# Remodelling an antibody Fv against a Pseudomonas immunity protein

The target was an immunity protein from Pseudomonas, or possibly one domain of it. Its site was a largely helical surface that mixed exposed arginines with hydrophobic side chains.

Target sequence: MNHIKDIIINESIADVLTALAPISSQPRIDRLYTSYRFEALGTGELWNTYEKLIIDGVLARDERGRATKGPNWKEPDFITQEKYSLTEE

Starting Fv: VH: QVQLVQSGSELKKPGASVKVSCKASEYNFTKHLMNWVKQAPGQGFEWMGWINPKNGISTYAQGFTGRFVFSLDTSVSTAYLQISSLKAEDTATYYCANEKDLYIRYWGQGTTVTVSS VL: DVVMTQTPPSLPVNPGEPASISCRSSQSLSNKFEPTALHWYLQKPGQSPQLLIYKVSNRASGVPDRFSGSGSGTDFTLKISWVEAEDVGVYFCSQTFEFPLTFGGGTKLEIK

All structures and binding outcomes here came from computational prediction, and none was measured experimentally. Numbering runs sequentially along each chain, and residues labelled heavy or light belong to the antibody.

In the starting model, heavy Trp50, Glu99 and Leu102 gathered around the target's Arg31. Light Glu34 paired with the target's Arg28, and light Phe33 lay in a hydrophobic patch nearby.

## Step 1: heavy N55L and light F97Q

These replacements were predicted to be deleterious. Heavy Asn55 had rested against the target's Phe38, while light Phe97 had lain against Arg28 and hydrogen-bonded to it through the backbone. The variant could not be placed reliably, leaving the cause open.

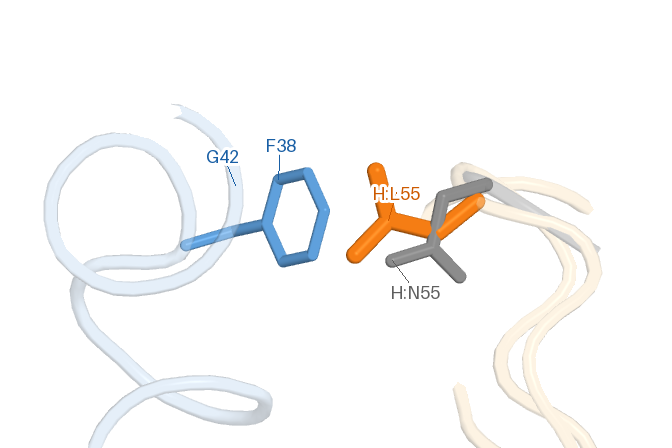
Heavy N55L overlaid on the earlier pose near target Phe38 and Gly42, with the old side chain gray, the new one orange and target residues blue. In every panel, a dashed line is a polar contact in that particular model; the text goes by what most predictions agree on, which may be fewer bonds.

## Step 2: heavy N52D and light E98V

The modelled interaction got weaker, and no dependable pose emerged. Heavy Asn52 had only grazed the target's Thr34 and Phe38, and light Glu98 its Ser25 and Arg28. Such marginal contacts did not explain the loss.

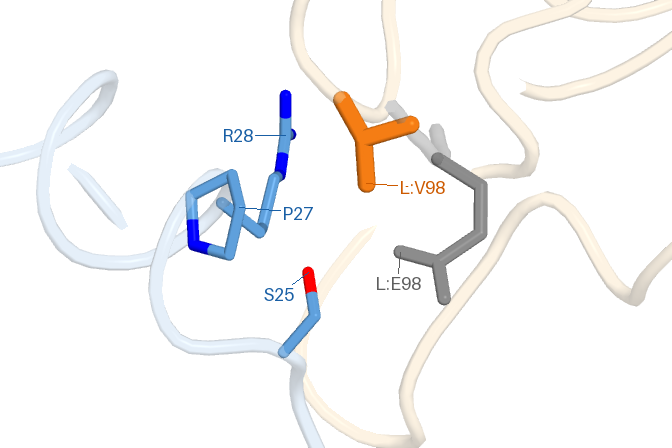
Light E98V beside target Ser25, Pro27 and Arg28.

## Step 3: heavy D101Q and light F33Y

This pair was expected to reduce affinity. Heavy Asp101 had just reached the target's Tyr36, whereas light Phe33 had nestled among Ala19, Leu20, Ile23, Ile79 and Leu86. A hydroxyl may have been costly in that greasy patch, though the variant's pose was uncertain.

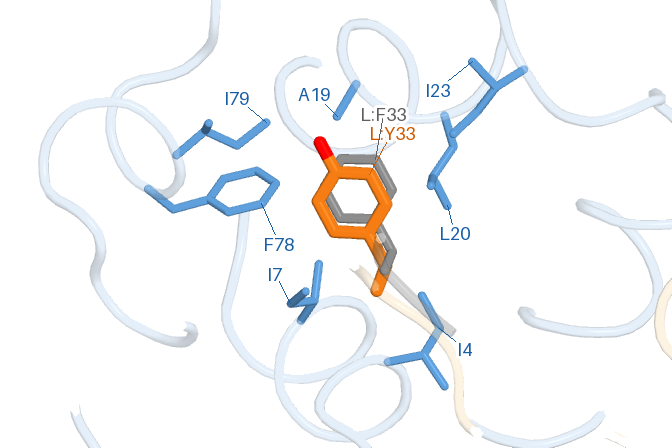
Light F33Y among target Ala19, Leu20, Ile23 and Ile79.

## Step 4: heavy L102V and light L101F

The change was predicted to be neutral and was not kept. In CDR-H3, valine preserved heavy Leu102's backbone hydrogen bond and packing with the target's Arg31 but lost Leu32 and Tyr36. Light Phe101 met Arg31 more fully than leucine had, perhaps compensating.

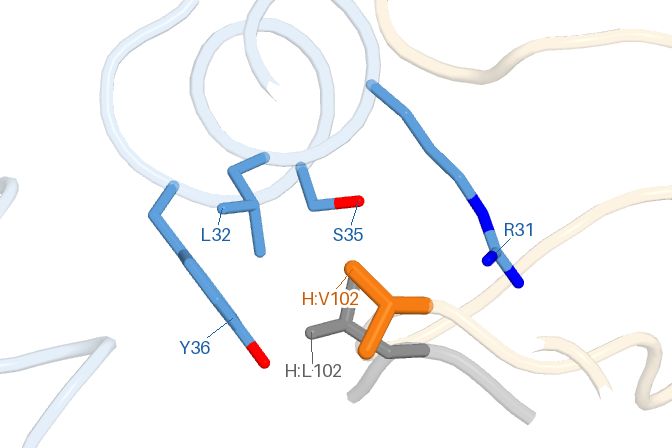
Heavy L102V near target Arg31, Leu32 and Tyr36.

## Step 5: heavy N52D and heavy L102E

Together these weakened the modelled interaction. Glutamate put a charge where heavy Leu102 had made nonpolar contact with the target's Leu32 and Tyr36. With no trustworthy pose, its effect could not be separated from that of heavy Asp52.

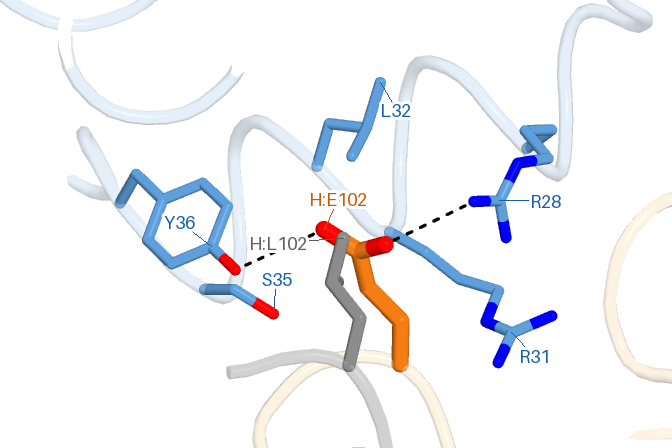
Heavy L102E near target Arg28, Arg31, Leu32 and Tyr36.

## Step 6: heavy N55Y and heavy L102G

Predicted affinity fell sharply, and the binding mode was unresolved. Glycine removed the heavy side chain that had touched the target's Arg31, Leu32 and Tyr36, and probably loosened the loop. Tyrosine also added bulk where heavy Asn55 had met Phe38.

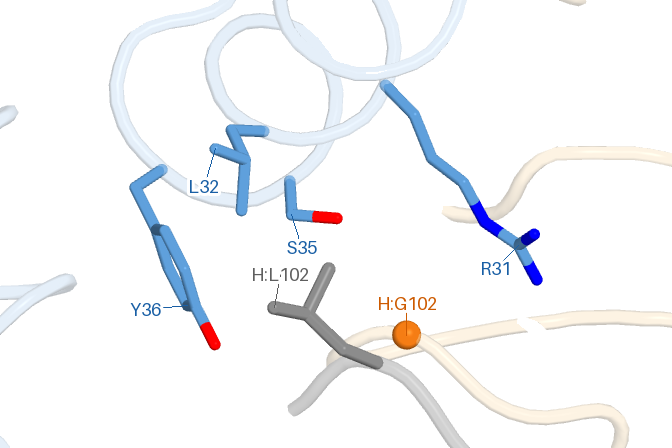
Heavy L102G opposite target Arg31, Leu32 and Tyr36.

## Step 7: heavy N55K and light E34N

These were predicted to be strongly deleterious. Light Glu34 had contacted the target's Ile4 and Leu32 and formed a salt bridge with Arg28, which neutral asparagine could not supply. Lysine brought a charge near Phe38, but no firm pose was available to apportion blame.

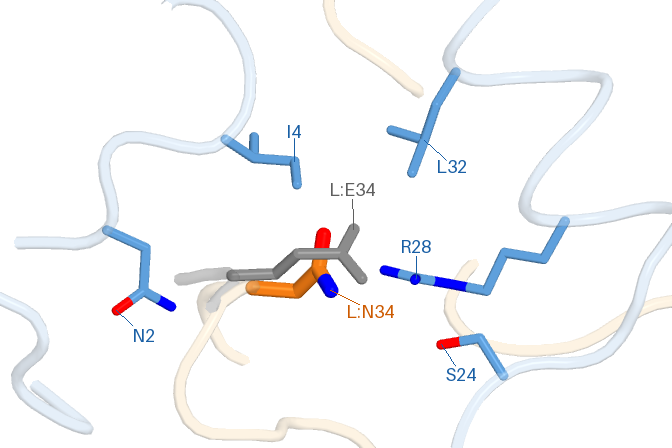
Light E34N near target Ile4, Arg28 and Leu32.

## Step 8: heavy N52Y and light K32G

This combination was expected to lower affinity and gave no convincing complex. Glycine removed light Lys32's salt bridge to the target's Glu75, while tyrosine may have crowded the space beside Thr34 and Phe38.

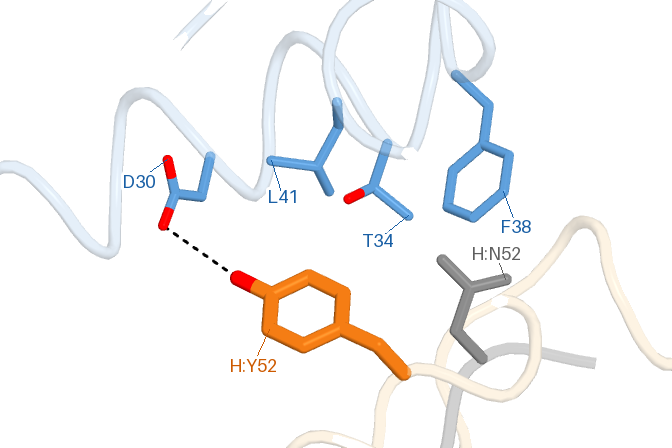
Heavy N52Y near target Asp30, Thr34 and Phe38.

## Step 9: heavy K54R and light F33L

The modelled interaction got stronger, making this the best design so far. Heavy Arg54 lay against the target's Phe38 as lysine had, and its flat guanidinium may have suited the ring better. Light Leu33 kept Ala19, Leu20 and Ile23 but gave up Ile79 and Leu86, so the contacts alone did not explain the gain.

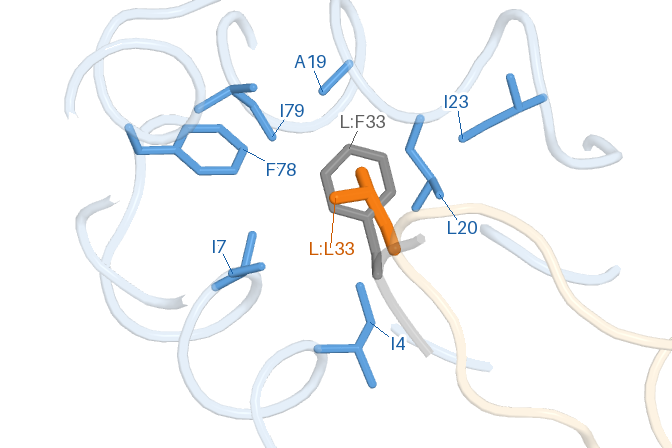
Light F33L among target Ala19, Leu20, Ile23 and Ile79.

## Step 10: light N31R and light F99L

These replacements were predicted to be deleterious. Light Asn31 had hydrogen-bonded to the backbone of the target's Ile23, whereas arginine merely brushed Glu88. Leucine lost light Phe99's close contact with Pro27 and Arg31. The pose shifted, adding heavy-chain contacts but pulling light Leu33 away from Ala19 and Leu20.

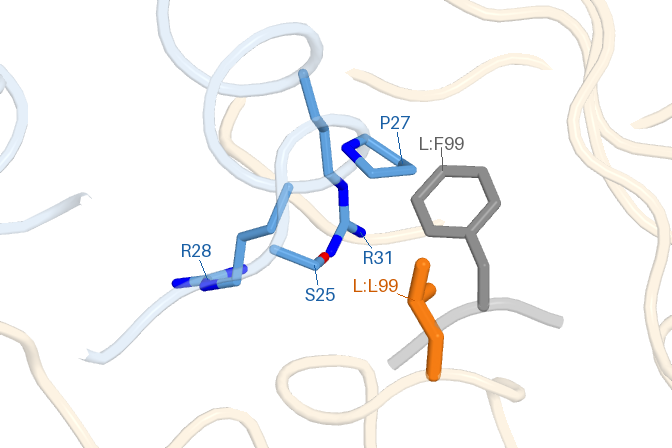
Light F99L near target Ser25, Pro27 and Arg31.

## Step 11: heavy E99Q and light P35I

A large loss of affinity was predicted, with no credible pose. Glutamine removed the charge behind heavy Glu99's salt bridge to the target's Arg31. Light Pro35 had scarcely met Ile4, but replacing it may have altered the shape of CDR-L1.

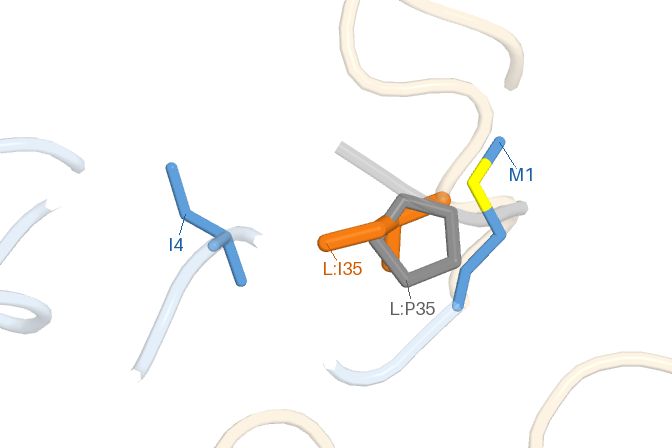
Light P35I overlaid on the earlier pose near target Met1 and Ile4.

## Step 12: light L33I and light F97M

The modelled interaction weakened. Light Ile33 retained the target's Ala19 and Leu20 but traded Ile23 for Ile79, hinting that branching mattered here. Light Met97 gained a backbone hydrogen bond to Arg28 and the heavy chain added contacts, while light Phe99 lost Arg31. The balance did not clearly account for the result.

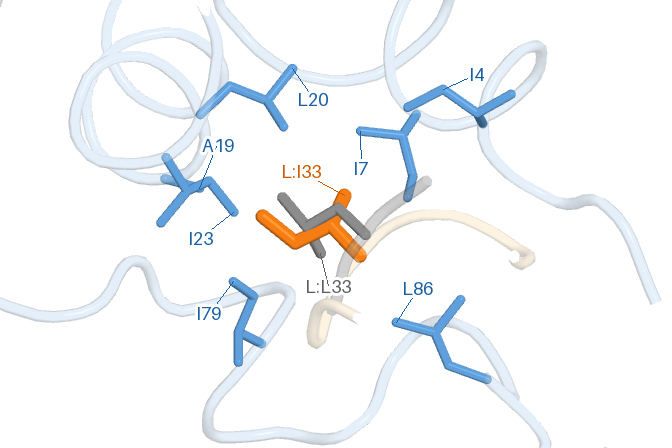
Light L33I among target Ala19, Leu20, Ile23 and Ile79.

## Step 13: light E34R and light P35S

This pair was expected to reduce affinity severely. Light Glu34 had hydrogen-bonded to the target's Ser24 and paired with Arg28, so arginine probably turned attraction into repulsion. Serine also removed proline's restraint on the loop, and the complex could not be modelled with confidence.

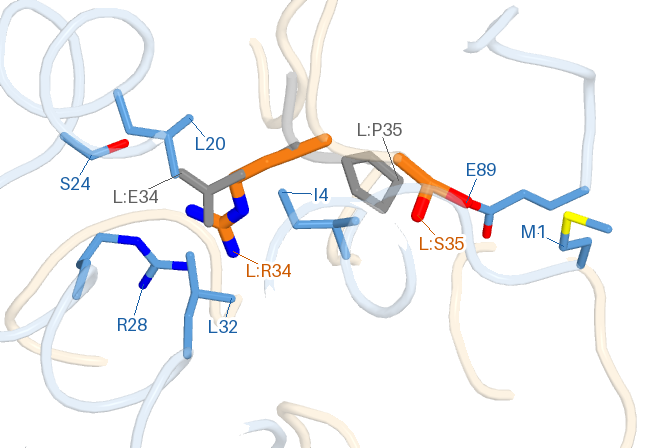
Light E34R and P35S near target Ile4, Ser24 and Arg28.

## Step 14: light A37E and light F99D

These were predicted to be beneficial and were carried forward. Light Ala37 had made no stable contact, but glutamate reached the target's Arg28 and formed a salt bridge. Light Asp99 only skimmed Pro27 and Arg31, where phenylalanine had sat closely, though its charge plausibly suited this basic surface. Light Thr36 and Glu98 gained hydrogen bonds to Glu89 and Ser25, respectively, while heavy Leu102 lost its backbone bond to Arg31.

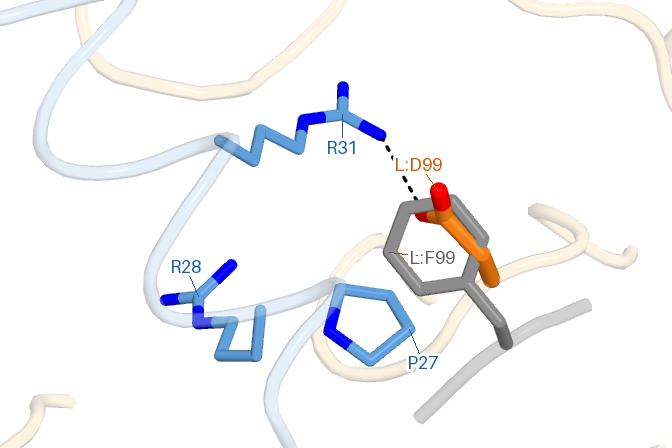
Light F99D near target Pro27, Arg28 and Arg31.

## Step 15: heavy N52K and light K55R

The two were expected to enhance affinity, and both joined the best design so far. Unlike the shorter asparagine, heavy Lys52 formed a salt bridge with the target's Asp30, and it also hydrogen-bonded to Thr34. That seemed the likelier source of the gain, since light Arg55 came only to the edge of Tyr36. Heavy Leu102 picked up Arg28, and light Thr36 lost its bond to Glu89.

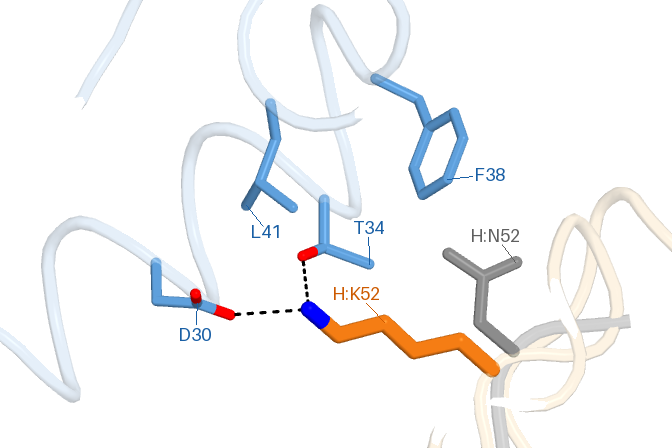
Heavy N52K near target Asp30, Thr34 and Phe38.

## Step 16: heavy D101F and light E34Y

The modelled interaction got much weaker. Heavy Phe101 settled against the target's Tyr36, and light Tyr34 kept glutamate's packing and Ser24 hydrogen bond while adding Leu32. However, its position's salt bridge to Arg28 disappeared, and light Asn31 released Ile23. Extra aromatic contact apparently could not repay those losses.

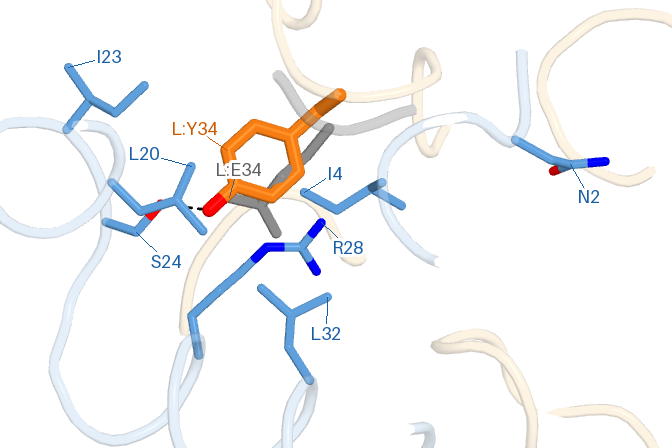
Light E34Y near target Ile4, Ser24, Arg28 and Leu32.

## Step 17: heavy L102Y and light N31F

These replacements were predicted to be highly deleterious and left the pose undetermined. Tyrosine may have been too large for heavy Leu102's place among the target's Arg28, Arg31, Leu32 and Tyr36. Phenylalanine lacked light Asn31's amide for bonding to the Ile23 backbone.

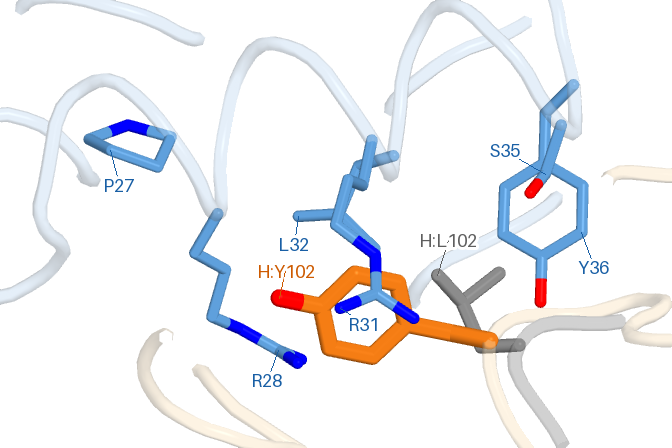
Heavy L102Y among target Arg28, Arg31, Leu32 and Tyr36.

## Step 18: heavy K52R and light N31D

Expected affinity dropped steeply. Heavy Arg52 kept the target's Thr34 but lost the Asp30 salt bridge, and it contacted Phe38 as heavy Arg54 left that ring. Light Asp31 stayed against Ile23 without the backbone hydrogen bond, plausibly because a carboxylate cannot donate one.

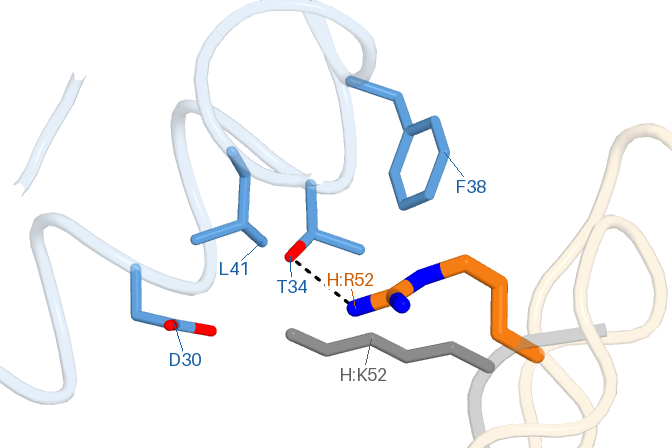
Heavy K52R near target Asp30, Thr34 and Phe38.

## The resulting design

The best design overall came from step 15 and carried heavy N52K and K54R with light F33L, A37E, K55R and F99D. Its predicted binding was far stronger than that of the starting Fv. In its confidently modelled interface, light Asp99 formed a salt bridge with the target's Arg31.

Final Fv: VH: QVQLVQSGSELKKPGASVKVSCKASEYNFTKHLMNWVKQAPGQGFEWMGWIKPRNGISTYAQGFTGRFVFSLDTSVSTAYLQISSLKAEDTATYYCANEKDLYIRYWGQGTTVTVSS VL: DVVMTQTPPSLPVNPGEPASISCRSSQSLSNKLEPTELHWYLQKPGQSPQLLIYRVSNRASGVPDRFSGSGSGTDFTLKISWVEAEDVGVYFCSQTFEDPLTFGGGTKLEIK

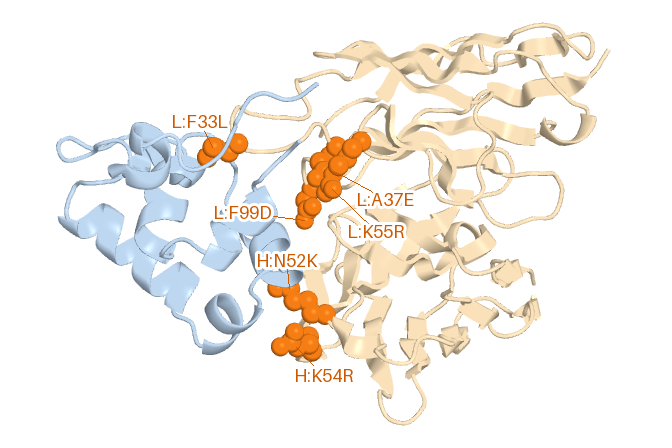
The final complex, with the target pale blue, the Fv pale orange and side chains that differ from the start as orange spheres.

## What this target wants from a binder

Because replacements came in pairs, each positional preference remained an inference. The predictions favored acids around the target's central arginines: light Glu34 and Glu37 for Arg28, and heavy Glu99 and light Asp99 for Arg31. They favored lysine at heavy 52 for Asp30 and asparagine at light 31 for the Ile23 backbone. Light Lys32 paired with Glu75, and heavy Arg54 and Asn55 flanked Phe38.

In the hydrophobic sites, the models favored moderate size, with leucine at light 33 and heavy 102. Valine was tolerated at heavy 102 alongside light L101F.

The predictions argued against removing the acid at light 34 or heavy 99, replacing light Asn31, or putting glycine, glutamate or tyrosine at heavy 102. Even arginine for lysine at heavy 52 lost the modelled salt bridge, suggesting that a side chain needed the right geometry as well as the right charge.